# Substitutions in a nanobody directed at a bacterial helix-turn-helix protein

The target was a bacterial helix-turn-helix domain-containing protein: MATKHLNQIDLAARWNISHRTLERWRWTGEGPRFVKLGGRVVYRLEDVEEYEREQIRASTADIPTKPAA

The starting binder was a nanobody (VHH): AVQLQASGGGFVQPGGSLRLSCAASGFTFSNYDMGWFRQAPGKEREFVSAIMASDGATYYADSVKGRFTISRDNSKNTVYLQMNSLRAEDTATYYCAAMSLSYTPSRRVSFYWGQGTQVTVSS

The site comprised a helical stretch of the target, including R20, E23, R24, R26, W27 and T28, and a strand from F34 to L37. Binder framework and CDR residues surrounded target W27, while CDR2 met the helix and CDR3 reached the strand. Both chains are numbered sequentially, without an antibody numbering scheme. All structures and changes in binding were computed, not measured.

Step 1. S106G removed a CDR3 side chain that had no consistent contact with the target. With glycine in place, the target was predicted to be engaged about as well as by the starting design, which was retained. G106 only grazed target R33, V35 and R44, suggesting that little depended on this side chain.

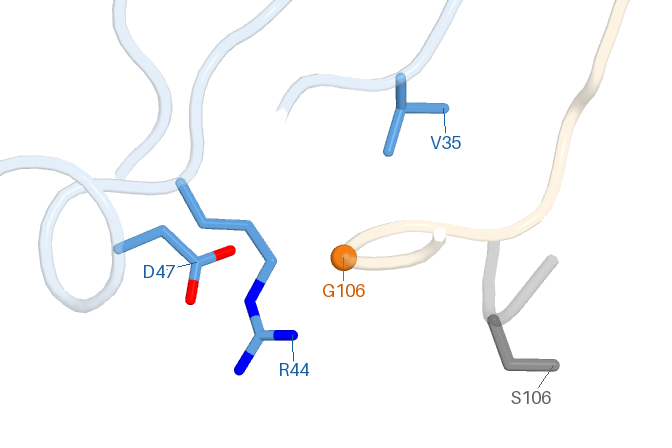
S106G with the old binder laid onto the new pose, showing the old residue in gray, the new in orange and target V35, R44 and D47 in blue. In every panel, a dashed line is a polar contact in that particular model; the description keeps to bonds found in a majority of the models.

Step 2. D33F and Y59A were made together. In CDR1, D33 had touched target W27 and formed a salt bridge with K36; in CDR2, Y59 had rested against target R20, E23 and R24, hydrogen-bonding to E23. Predicted affinity fell far below that of the start. The variant could not be placed reliably on the target, and either substitution could have been responsible.

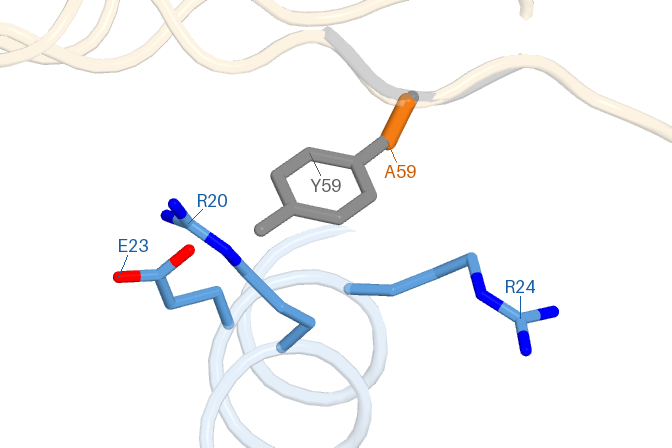
Y59A laid onto the earlier pose, with target R20, E23 and R24.

Step 3. Y59D exchanged the same tyrosine, lying against target R20, E23 and R24, for a short acidic residue. The prediction placed it below the starting design. No dependable pose emerged, but aspartate probably lacked the ring's packing surface and may have been repelled by E23, despite the nearby arginines.

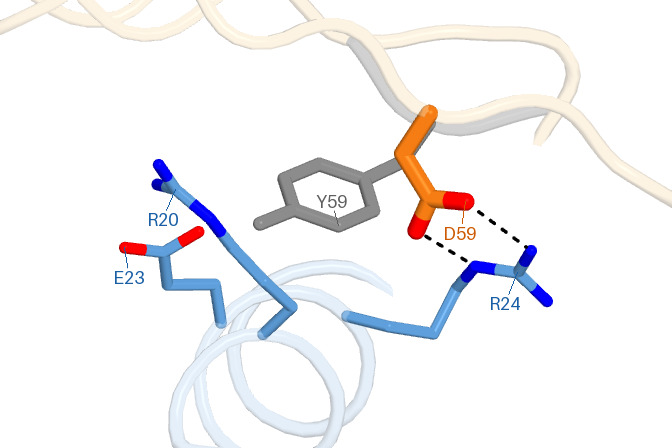
Y59D with target R20, E23 and R24.

Step 4. R108D reversed the charge of a CDR3 arginine that lay near the similarly charged target R33. Modelled engagement matched that of the start, and the substitution was set aside. D108 made no lasting contact, while binder R107 came to rest against target R33. Removing the apparent repulsion seemed to bring no net benefit.

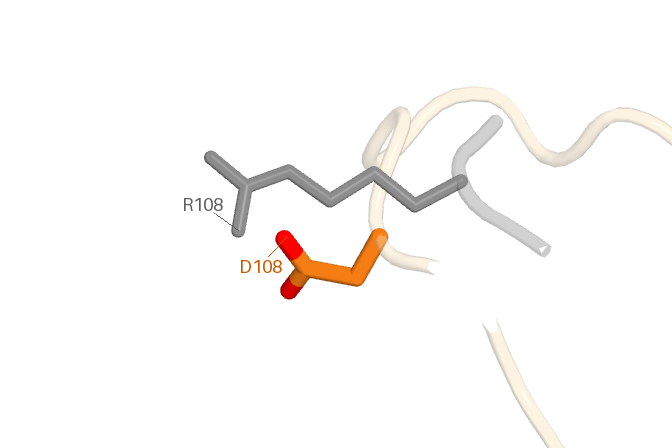
R108D with the old binder laid onto the new pose and no target residue near enough to draw.

Step 5. L101S put a small polar residue in place of a CDR3 leucine that had pressed against target K36, L37 and G38. Computed affinity improved over the start, making this the best design so far. S101 only brushed those residues, so added contact did not explain the gain. Leucine may have crowded the end of the strand.

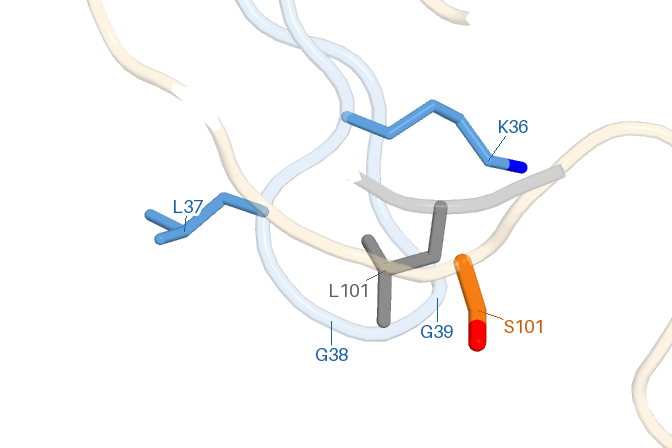
L101S with target K36, L37, G38 and G39.

Step 6. A97G and Y103R altered CDR3, where A97 had lightly touched target W27 and Y103 had lain against target V35 and L37. The prediction put the pair far below the best design so far, and gave no reliable pose. Arginine may have suited the hydrophobic strand residues poorly, or glycine may have loosened the base of the loop; the effects were not separated.

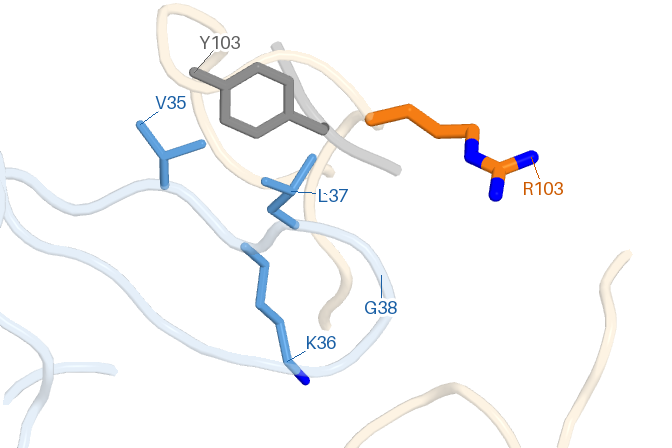
Y103R with target V35, K36, L37 and G38.

Step 7. Y59W enlarged the CDR2 ring that met target R20, E23 and R24. With tryptophan in place, the target was predicted to be engaged less well than by the best design so far. The pose was uncertain. Since aspartate had also fared worse, the position probably favored tyrosine's particular combination of size and hydroxyl group.

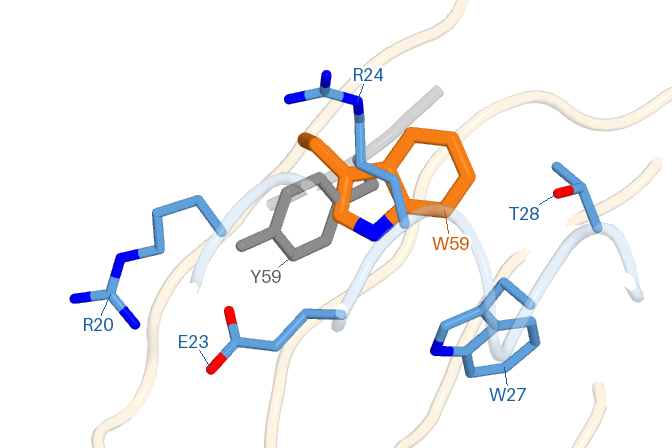
Y59W with target R20, E23, R24, W27 and T28.

Step 8. M99F replaced a CDR3 methionine that contacted target R26, W27 and K36. The variant's computed affinity declined sharply relative to the best design so far. Its contacts could not be assigned with confidence, but a rigid ring may have been unable to fit where the flexible, unbranched methionine had lain.

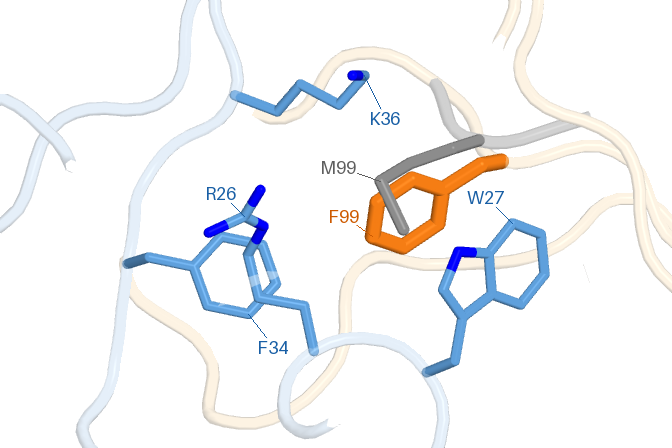
M99F with target R26, W27, F34 and K36.

Step 9. G35K and M52W enlarged a CDR1 glycine that grazed target W27 and a CDR2 methionine that touched target E23. Modelling ranked the variant far below the best design so far. It found no convincing pose. Either the charged lysine near W27 or the bulky tryptophan could have obstructed the approach to the helix.

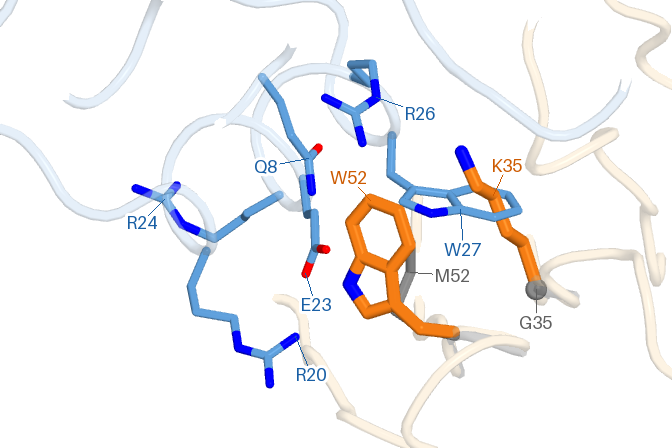
M52W and G35K laid onto the earlier pose, with target residues including R20, E23, R24, R26 and W27.

Step 10. F111Y added a hydroxyl to a CDR3 ring that leaned against target W27. Predicted engagement was weaker than for the best design so far. Y111 kept that packing and hydrogen-bonded to the W27 backbone, while binder D55 came near the likewise negative target E23. This repulsion, or the cost of stripping water from the hydroxyl, may have outweighed the new bond.

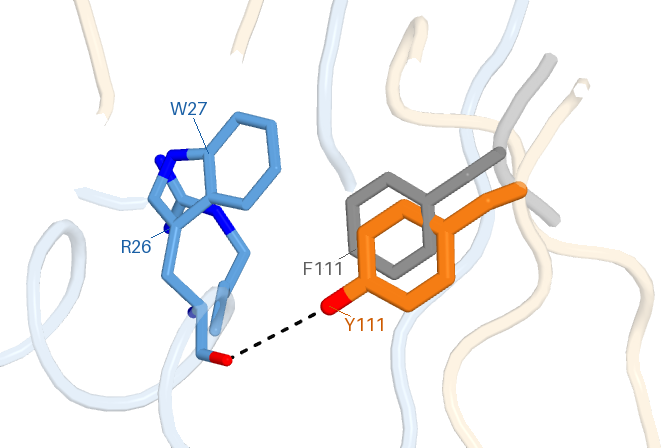
F111Y with target R26 and W27.

Step 11. M99W introduced an indole where the binder's methionine met target R26, W27 and K36. Computed affinity dropped far below that of the best design so far, and the binding geometry remained unresolved. Together with M99F, this suggested that the space beside W27 could not accommodate an aromatic ring at position 99.

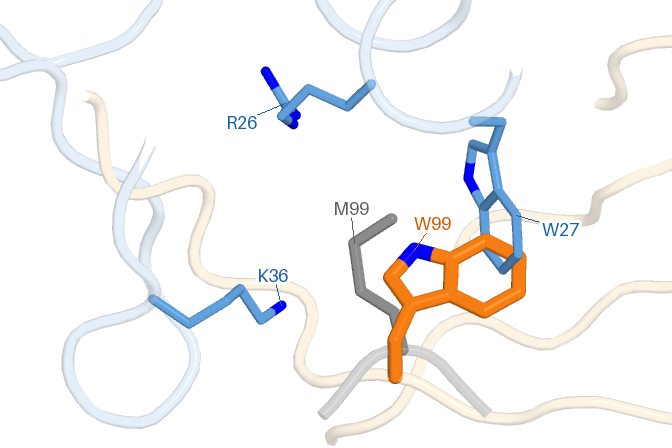
M99W laid onto the earlier pose, with target R26, W27 and K36.

Step 12. A97F enlarged the alanine at the base of CDR3, which had only slight contact with target W27. The prediction placed it far below the best design so far. No trustworthy pose was obtained. The phenyl ring probably took up room needed by W27 or by neighboring binder side chains.

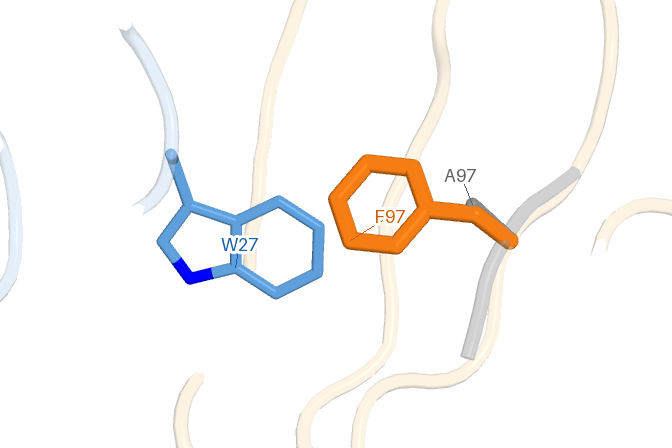
A97F laid onto the earlier pose, with target W27.

Step 13. A57G in CDR2 was combined with P105Y in CDR3; the old residues had just reached target R20 and R44, respectively. With both in place, the target was predicted to be engaged better, and this became the best design so far. The pose shifted. G57 still only grazed R20, but Y105 lay against target R33, V35, R44 and D47, hydrogen-bonding to R44 and D47. Binder T104 gained a backbone hydrogen bond with target K36, and binder M52 met target W27. Meanwhile, target E23 lost its hydrogen bond to binder Y59 and lay near the like charge of binder D33. The new tyrosine contacts offered a plausible explanation, although neither substitution was tested alone.

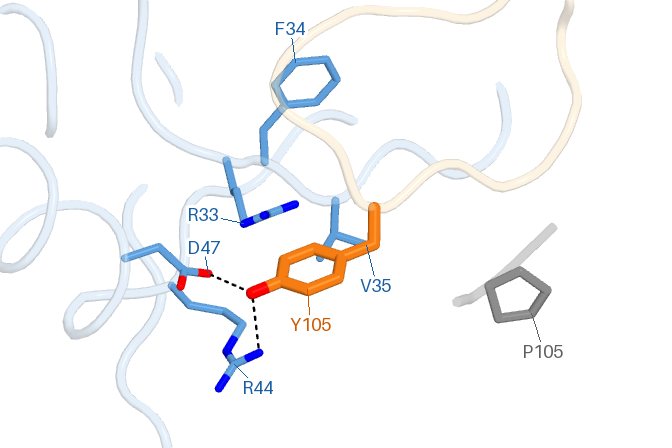
P105Y with the old binder laid onto the new pose, beside target R33, F34, V35, R44 and D47.

Step 14. A50F enlarged a CDR2 alanine that sat against target W27, while S101L restored leucine where the serine brushed target G38. Predicted affinity declined steeply relative to the best design so far, with no dependable pose. Phenylalanine may have crowded W27, but leucine had already ranked below serine in step 5, so both could have contributed.

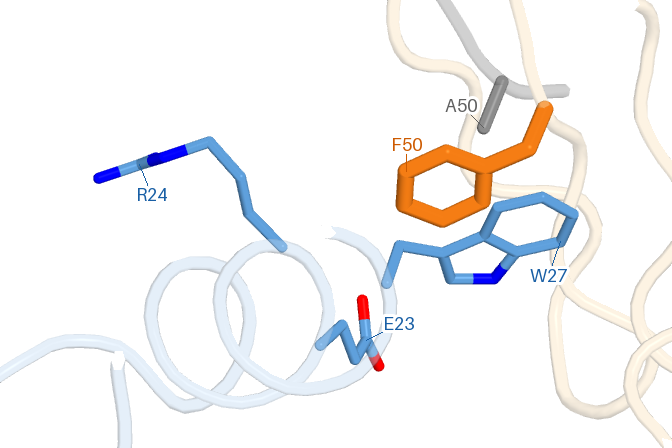
A50F with target E23, R24 and W27.

Step 15. G35E and F111I changed binder residues around target W27, which the glycine had grazed and the phenylalanine had rested against. Modelling placed the pair below the best design so far. E35 found no stable partner, while I111 still touched W27. Binder V109 gained contact with target W27 and K36, and binder D33 paired with K36 and left the vicinity of target E23. However, binder D33 and F47 both lost contact with W27. A disturbed enclosure of that ring may have mattered, though neither substitution could be singled out.

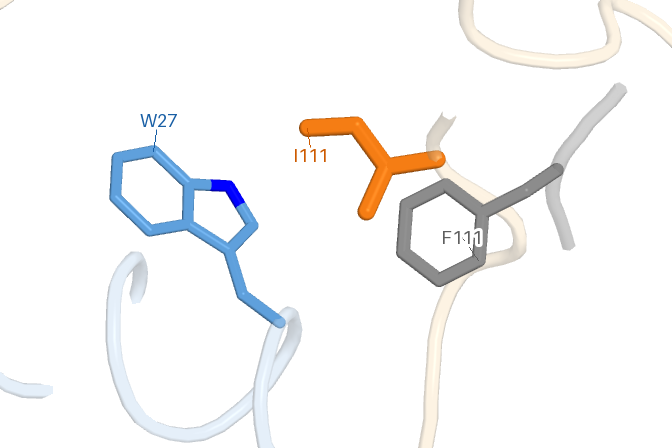
F111I with target W27.

Step 16. V109G removed a CDR3 side chain that touched target R26 and F34, at a position whose backbone hydrogen-bonded to that of R26. With glycine in place, predicted engagement surpassed the best design so far, and the substitution was kept. The backbone bond survived. Binder S101 settled against target G38 with a new backbone hydrogen bond, and binder Y59 regained its bond to target E23. Binder D33 no longer lay near E23 or against W27, and binder Y103 lost contact with target L37. Glycine may have let the loop seat more comfortably at the price of some packing.

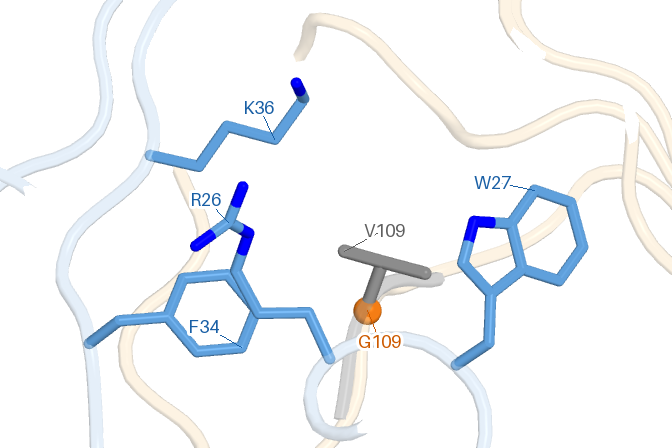
V109G with target R26, W27, F34 and K36.

The best design overall carried A57G, L101S, P105Y and V109G, had a confidently modelled interface, and was predicted to bind far better than the start: AVQLQASGGGFVQPGGSLRLSCAASGFTFSNYDMGWFRQAPGKEREFVSAIMASDGGTYYADSVKGRFTISRDNSKNTVYLQMNSLRAEDTATYYCAAMSSSYTYSRRGSFYWGQGTQVTVSS

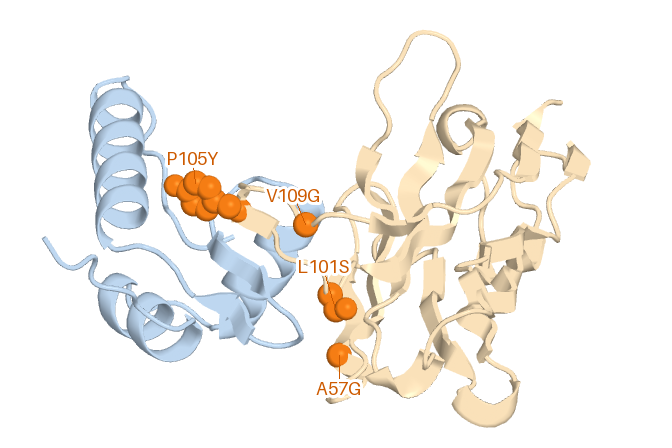
The final complex, with the target in pale blue, the binder in pale orange and the side chains that differ from the start as orange spheres.

The predictions favored a largely hydrophobic enclosure for target W27, built from binder F37, F47, A50, M52, M99 and F111. Position 99 preferred flexible methionine to the aromatic residues tried, position 97 alanine to phenylalanine, and position 111 phenylalanine to tyrosine. Along the charged part of the helix, tyrosine was the favored residue at binder position 59, offering both packing and hydrogen bonds, while binder D55 formed a salt bridge with target R20.

Along the strand, the favored design used its CDR3 backbone, with S106, T104 and S101 bonding to the backbone of target F34, K36 and G38, respectively. Small residues were preferred at 101 and 109. Binder Y103 and Y105 covered target V35, Y105 hydrogen-bonded to target R44 and D47, and binder R107 paired with target E54. The predictions argued against adding bulk around W27 or replacing Y59 and, less certainly because those substitutions came in pairs, against placing a charge at binder position 35 or 103.